The target is an ATP-binding cassette domain-containing protein from Pseudomonadota. Its site is a largely hydrophobic surface of helices, strands and loops, bordered by arginines and glutamates. Every statement about binding here rests on computed structures and outcomes rather than on experiments.

Target sequence: MPEILVEGRDVARRFNQGGADVFALKPASFAIRSGDRIAFLGRSGSGKSTLLHLIAGLDVPTSGSLSWPALGRSRALRPSYIGIAFQAPSLIPTLNVVENVELPLRIMGRIPSPRSQALAALEALGLTNIADKVPQELSGGQAQRVALARAIAPRPKLILADEPTGQLDQSIARQTVDALLDSFAGGDTAVVVATHDSSVAERMTTTWLMDHGELRSSAEMAGA

Starting minibinder, 64 residues: MEKIKEYEIEVNGKTLTFEVDEDGDVLAVKLESDKGEVRLDKDELSEDQINFIQWLVKQLELER

Predicted complex (target, then binder):
């Protein structure tokens, strides 16, 4: 039976703006299991990034409970088990491409060759030729793919990719998603791709829909 | 007096330092190399760069 990597029960997140509460995420219940391939669909501003940041441990729910059963019993999430690629490229501007991809590996420790593993991640996404460039020399689409390489380089148990192809034309976007999924084919790593492009669901086994802060999963929709 | 925590990573002969406050919020990123020091304060970083740095710092705290 696949292990539960993340479990949420009535997880909500709200912000007080202008004296009124705004739900970025309405109460949601969900699970992510080893090997899951989830297309997380929804329009820009619908709440996808809010939920991904909660799952990654970057934010705390306003209410409900969120846990990481297979990753350990600590409430402090170990980031080396979850890789995240943010919607906007988040490259450290003082480091070149391969140095950015090395960062999670050097933090993890006990990696024999962080440079070689970083180069392998870049190669998997077709980025070897820009390994020595600095972030200012990259197109937005190149920067997005580098951030994705950085997220996958540690070979985490869960990958969260927030609009990883939003700066790419359609053919490059397809190649990028295919390369990501191929890199983890046959393994236990769960992959979540948040996107507004519904064609991504054709490559996945589970669909989540975010609409105005309300999460619906394929299992939840099927039981309606 | 607020205390500043520092977290260092060595990359390619360079020293990358993250400065955070007592609450864990990012204050600055420094890079030290043979070319000198470059410092970026938090207002020179994007929200997603800050989020990534906070994610890294959380990892470094777990490895201590």
């Amino acid at each position: 039976m696949p292990e539960i990597l993340v479990e949420g029960r009535d997880v909500a997140r709200r912000f007080n703006q202008g004296g009124a509460d705004v739900f970025a995420l309405k109460p949601a219940s969900f699970a992510i299991r080893s090997g899951d391939r989830i297309a997380f669909l929804g329009r820009s501003g619908s709440g996808k990034s809010t939920l991904l940041h909660l799952i990654a441990g970057l934010d705390v729910p306003t209410s409900g409970s969120l846990s990481w059963p297979a990753l350990g019993r600590s409430r402090a999430l170990r980031p080396s088990y979850i890789g995240i690629a943010f919607q906007a490229p988040s490259l450290i501007p003082t480091l070149n491409v391969v140095e950015n991809v090395e960062l999670p590996l050097r933090i993890m420790g006990r990696i024999p060759s962080p440079r070689s593993q970083a180069l392998a991640a870049l190669e998997a996404l077709g980025l070897t030729n820009i390994a020595d460039k600095v972030p200012q020399e990259l197109s937005g689409g190149q920067a997005q793919r580098v951030a994705l390489a950085r997220a996958i380089a540690p070979r985490p148990k869960l990958i969260l990719a927030d609009e990883p192809t939003g700066q790419l034309d359609q053919s490059i976007a397809r190649q990028t998603v295919d390369a990501l999924l191929d890199s983890f084919a046959g393994g236990d790593t769960a992959v979540v791709v948040a996107t507004h492009d519904s064609s991504v669901a054709e490559r996945m086994t589970t669909t989540w829909l975010m609409d105005h802060g309300e999460l619906r999963s394929s299992a939840e929709m099927a039981g309606a | 007096m607020e205390k500043i925590k520092e977290y260092e990573i060595e990359v390619n002969g360079k020293t990358l330092t993250f400065e955070v406050d007592e609450d864990g919020d990012v204050l600055a990123v420094k890079l030290e190399s043979d070319k000198g020091e470059v410092r970026l304060d938090k207002d020179e970083l994007s929200e997603d760069q800050i989020n990534f740095i906070q994610w890294l710092v959380k990892q470094l705290e777990l490895e201590r």

The first mutant changes two binder helix residues: Gln49 to Arg and Glu63 to Lys. Gln49 touches target Ser90 and Leu91, and Glu63 forms a salt bridge with target Arg78. When these mutations enter the starting design, predicted binding weakens. Arg49 keeps its contacts and adds target Pro93, while Lys63 moves to target Ile107. Reversing the charge beside an arginine is the likely cost.

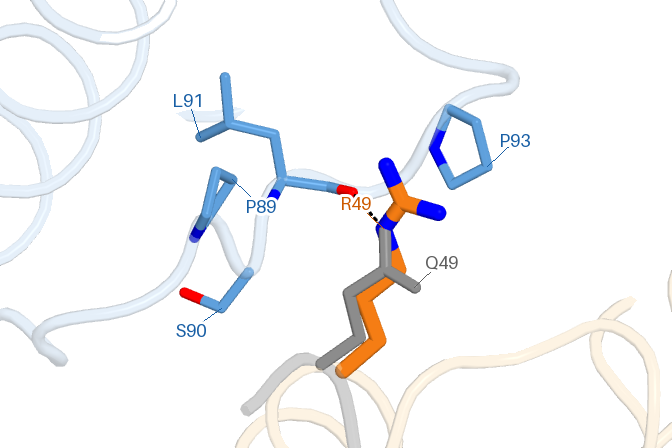
Gln49 to Arg near target Ser90, Leu91 and Pro93, with the old side chain gray, the new one orange and target residues blue. These views use one predicted model apiece and draw its polar contacts as dashes; the text goes by what most predictions agree on, which may be fewer bonds.

Next come Asn51 to Leu and Leu62 to Ala, at helix positions touching target Phe86 and Arg78 respectively. The predicted effect is an improvement, and this mutant becomes the current lead. Leu51 reaches target His53 and Leu58 as well as Phe86, while Ala62 meets target Leu77 and hydrogen-bonds through its backbone to Arg78. Leucine plausibly suits that nonpolar patch better than an amide, though either mutation could be responsible.

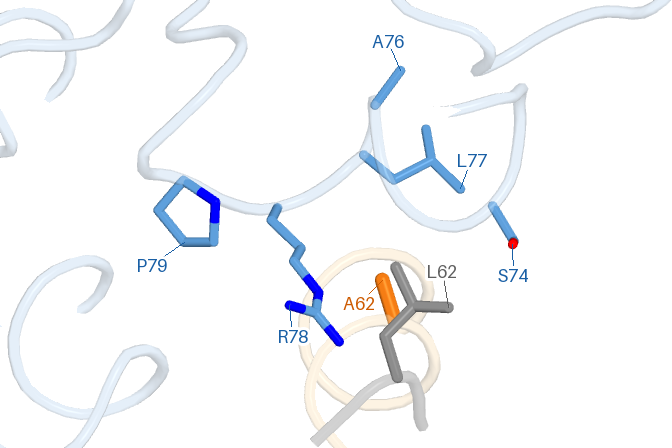
Leu62 to Ala beside target Leu77, Arg78 and Pro79.

Val11 to Arg alters a strand residue touching target Glu99, and Glu63 to Phe replaces a side chain now against target Arg78, Pro79, Ile107 and Met108. The computed change in binding is a decrease. Arg11 forms a salt bridge with Glu99, but binder Asn12 loses that partner, and Phe63 retains only Arg78. The new charge pair may simply displace an existing interaction.

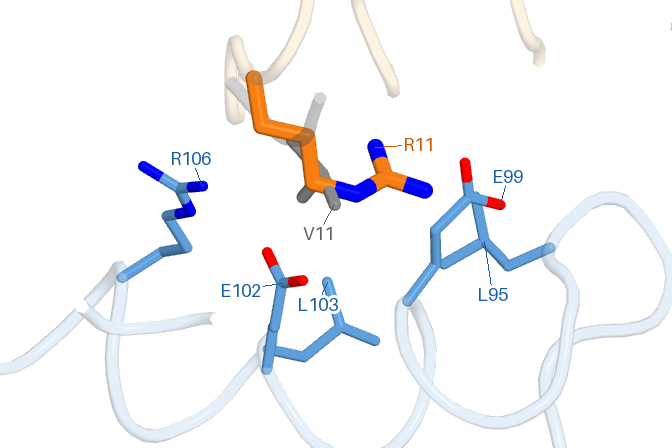
Val11 to Arg among target Glu99, Glu102 and Arg106.

Leu51 to Tyr and Lys58 to Asn change two helix residues touching target Leu58. The binding outlook is likely negative. Tyr51 keeps target His53 and Phe86 but leaves Leu58, which Asn58 only grazes. Poorer coverage of that leucine may explain the decline.

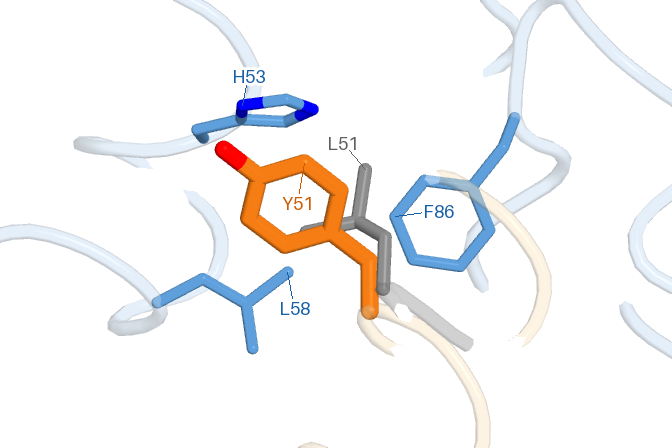
Leu51 to Tyr with target His53, Leu58 and Phe86.

On the binder's strands, Leu16 touches target Ile92, and Leu40 touches target Pro93 and Thr94. When Leu16 to Thr and Leu40 to Trp enter the current lead, modelled binding weakens. Thr16 trades Ile92 for a hydrogen bond to Thr94, and Trp40 finds no new partner. The polar contact probably fails to repay the lost hydrophobic one.

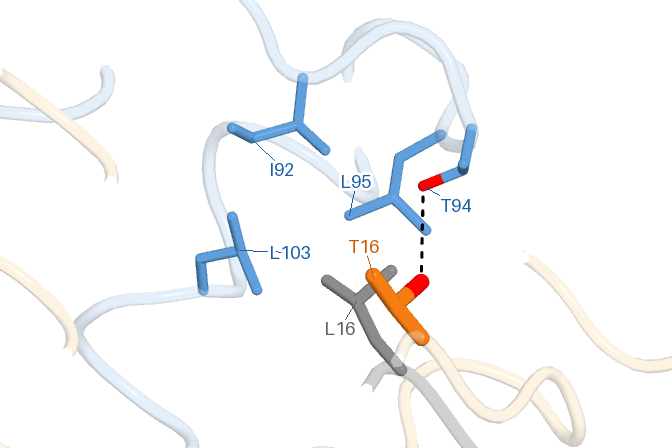
Leu16 to Thr near target Ile92, Thr94 and Leu103.

Gln59 to Met is paired with Glu63 to Met. Both old helix residues touch target Pro79 and Ile107, and Gln59 also hydrogen-bonds to the target's Leu77 backbone. Judged against the current lead, the predicted effect is neutral, so neither is kept. Met59 retains Pro79 and Ile107, while Met63 touches only target Met108. Nonpolar burial may offset the lost contacts.

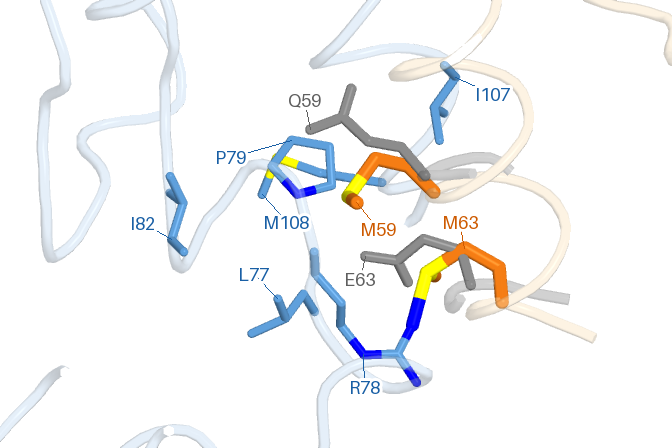
Gln59 to Met and Glu63 to Met near target Pro79, Ile107 and Met108.

Lys14 to Tyr replaces a strand residue salt-bridged to target Glu99, and Ala62 to Phe enlarges the residue beside target Leu77 and Arg78. Computed binding decreases. Tyr14 only brushes Glu99, and Phe62 scarcely reaches target Arg75 and Arg78. The design seems to surrender a charge pair and a backbone hydrogen bond for two poorly seated rings.

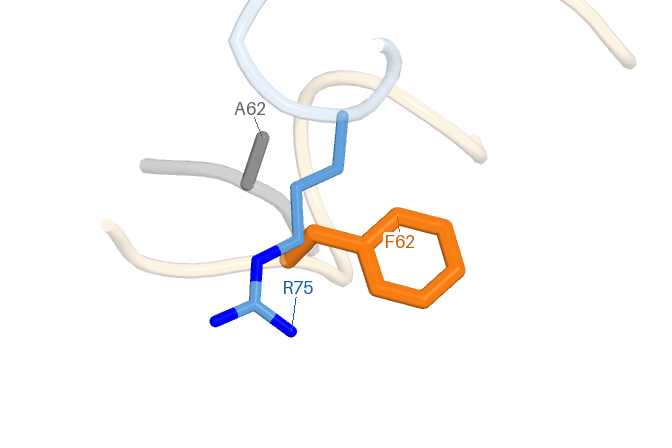
Ala62 to Phe near target Arg75, with the old binder laid onto the new pose.

Trp55 to Phe comes with Gln59 to Met. From the helix, Trp55 touches target Ala56, Leu58, Leu77, Ile82, Ile84 and Phe86, while Gln59 meets target Leu77, Pro79 and Ile107. The binding outlook is likely positive, and this mutant becomes the current lead. Phe55 sits against target Leu58, Pro79, Ile82 and Ile84, and Met59 spans target Pro79, Ser80, Pro104 and Ile107. Met59 reached less far alongside tryptophan, so the smaller ring may let the helix settle differently, although neither mutation is tested alone.

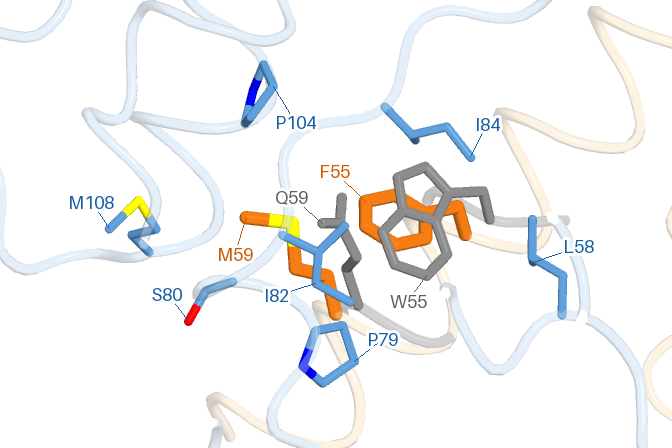
Trp55 to Phe and Gln59 to Met among target Leu58, Pro79, Ser80, Ile82, Ile84 and Pro104.

Binder loop residue Asn12 hydrogen-bonds to target Glu99, and helix residue Leu56 rests on target Leu103 and Ile107. When Asn12 to Tyr and Leu56 to Ile are introduced, predicted binding weakens. Tyr12 leaves Glu99 for target Arg115, while Ile56 keeps the same partners. Losing Glu99 altogether may matter, as may isoleucine's lower preference for helices.

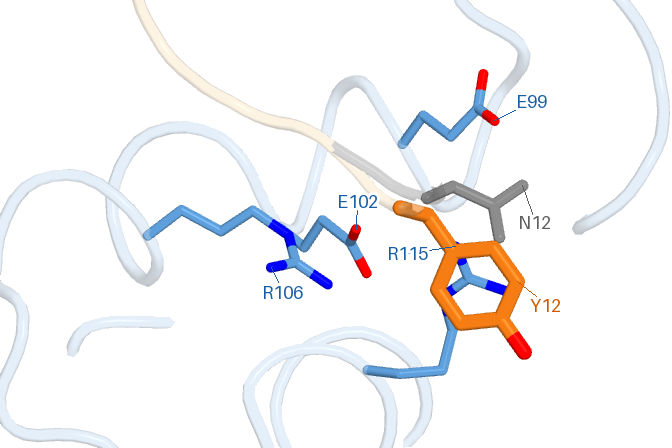
Asn12 to Tyr near target Glu99 and Arg115.

Phe52 to Trp alters the helix residue against target Phe86 and Arg150, and Phe55 to Tyr alters the ring by target Ile82 and Ile84. The expected effect on binding is a reduction. Trp52 adds target Ser90 and Ile92, and Tyr55 hydrogen-bonds to the Ile82 backbone but leaves target Pro79. Binder Leu56 and Met59 also lose contacts, suggesting that the extra bulk displaces the helix.

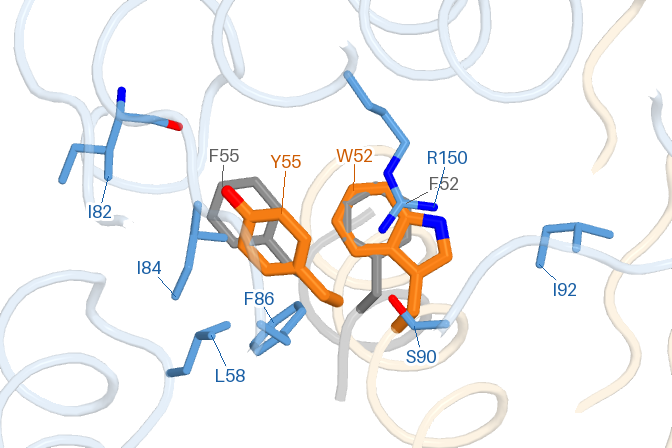
Phe52 to Trp and Phe55 to Tyr with target Ile82, Ile84, Phe86 and Arg150.

Asp48 to Ser accompanies Phe52 to Tyr. Both old helix residues touch target Phe86, and Asp48 hydrogen-bonds to the target's Ala88 backbone. Computed binding shows essentially no change, and the current lead stays. Tyr52 adds target Ile84 and a hydrogen bond to Arg150, while Ser48 gains target Ser90 but loses Phe86 and the backbone bond. These shifts may cancel.

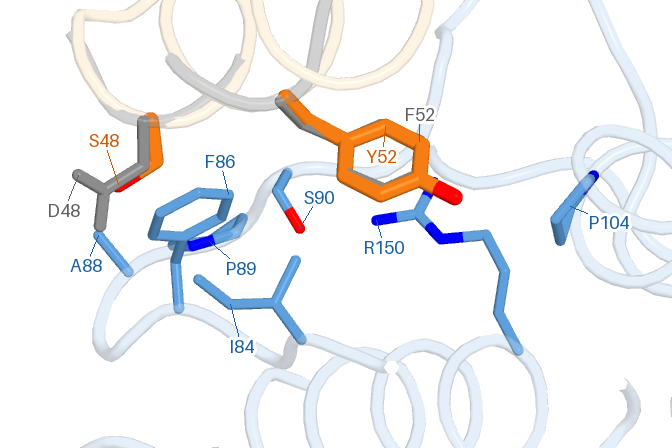
Phe52 to Tyr and Asp48 to Ser near target Phe86, Ala88, Ser90 and Arg150.

Another mutant combines Asp48 to Ser with Lys58 to Leu, replacing residues that touch target Ala88 and Leu58 respectively. The binding outlook is likely neutral, and neither is kept. This time Ser48 preserves the backbone hydrogen bond, and the binder's new leucine adds target Pro79. Neither original charge appears essential.

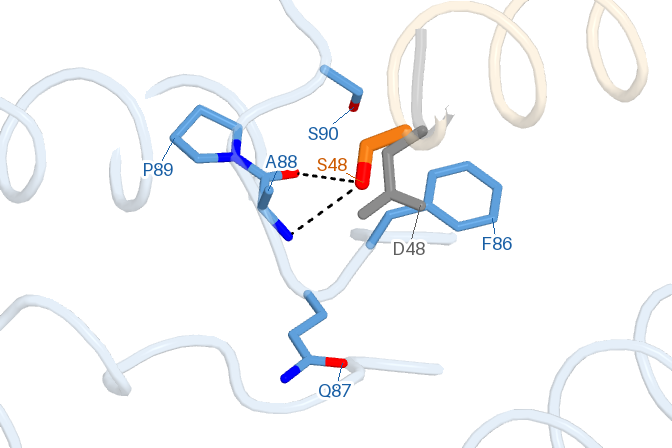
Asp48 to Ser beside target Phe86, Ala88 and Ser90.

Binder Val11 lies against target Glu99, Glu102 and Arg106, while Gln54 on the helix only skims target Leu58. When Val11 to Ile and Gln54 to Lys are introduced, modelled binding is essentially unchanged, so the current lead stands. Lys54 remains peripheral, and Ile11 adds target Leu95 and Leu103. The contacts do not explain why this brings no gain.

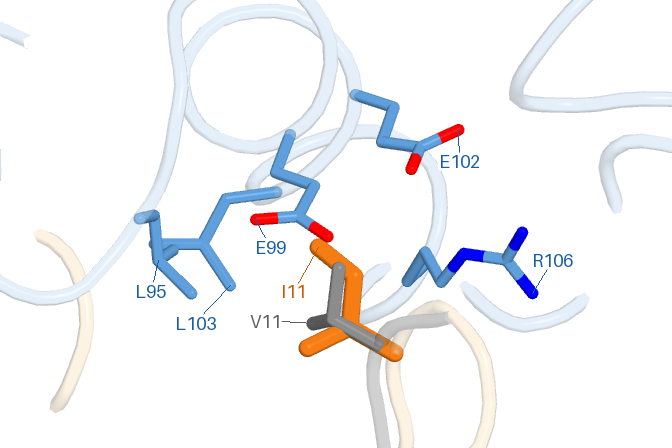
Val11 to Ile among target Leu95, Glu99, Glu102, Leu103 and Arg106.

Lys14 to Arg changes the salt-bridge partner of target Glu99, and Leu60 to Ile changes a helix residue on target Ile107. The predicted effect is neutral, and neither is carried forward. Both interactions survive, probably because each replacement preserves the relevant chemistry.

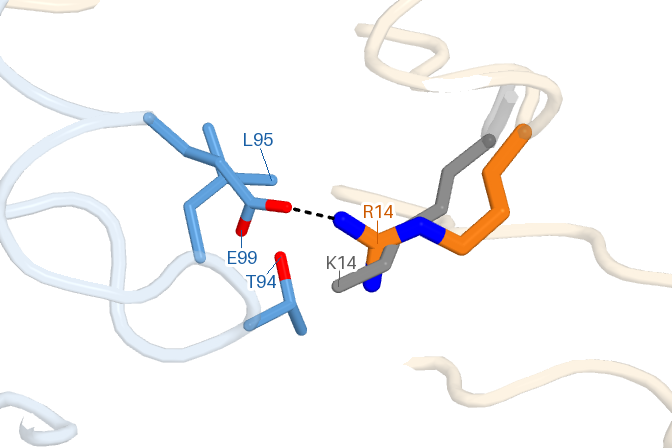
Lys14 to Arg near target Thr94, Leu95 and Glu99.

Lys14 to Arg is also tried with Phe52 to Tyr, where the lysine pairs with target Glu99 and the phenylalanine touches target Phe86 and Arg150. Computed binding stays about level, leaving the current lead in place. Arg14 holds the salt bridge and Tyr52 again hydrogen-bonds to Arg150. That bond may only repay the cost of taking the hydroxyl out of water.

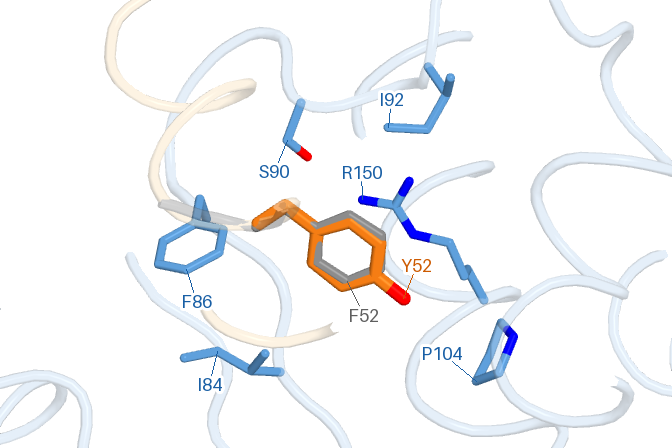
Phe52 to Tyr with target Ile84, Phe86 and Arg150.

Asn12 to Met replaces a hydrogen-bond donor to target Glu99, and Leu60 to Phe enlarges the residue on target Ile107. The binding outlook is likely neutral, and neither is adopted. Met12 touches target Glu99 and Arg115 without the hydrogen bond, which suggests that bond is dispensable. Phe60 still reaches only Ile107.

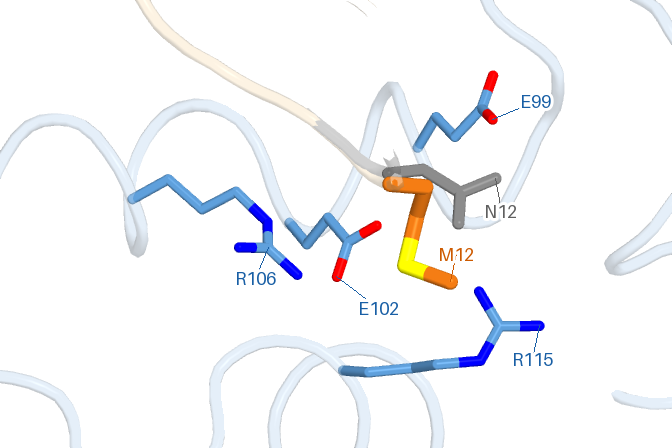
Asn12 to Met near target Glu99, Arg106 and Arg115.

The best design overall carries Asn51 to Leu, Trp55 to Phe, Gln59 to Met and Leu62 to Ala. It is predicted to bind far better than the start, with a confidently modelled interface.

Final sequence: MEKIKEYEIEVNGKTLTFEVDEDGDVLAVKLESDKGEVRLDKDELSEDQILFIQFLVKMLEAER

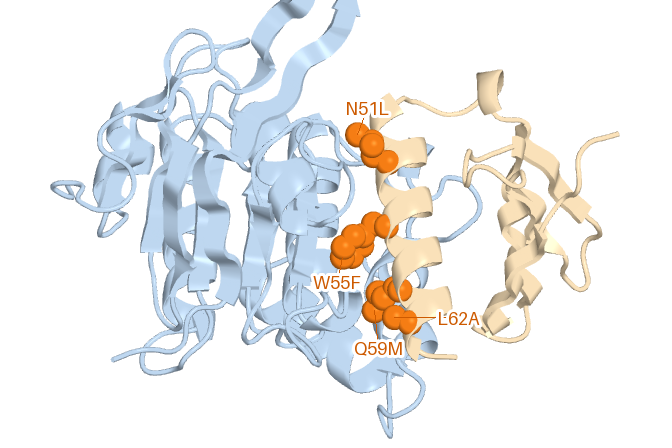
The final complex, with the target pale blue, the binder pale orange and side chains that differ from the start as orange spheres.

The predictions favor a binder helix with a closely fitted hydrophobic face: Leu51 and Phe52 on target Phe86, Phe55 among target Leu58, Pro79, Ile82 and Ile84, and Leu56 and Met59 around target Ile107. They also favor a small residue at binder position 62 and leucine at 16, against target Ile92. At the edges, they favor Lys or Arg at binder position 14 for target Glu99, and Glu at 63 for target Arg78 and Arg110.

The binder appears to tolerate Ile11, Met12, Ser48, Tyr52, Leu58, and Ile or Phe at 60. Because the mutations come in pairs, the warnings are inferences. The predictions argue against a positive charge at binder position 63, a polar residue at 16, losing the salt bridge at 14, and oversized rings at 51, 52, 55 or 62.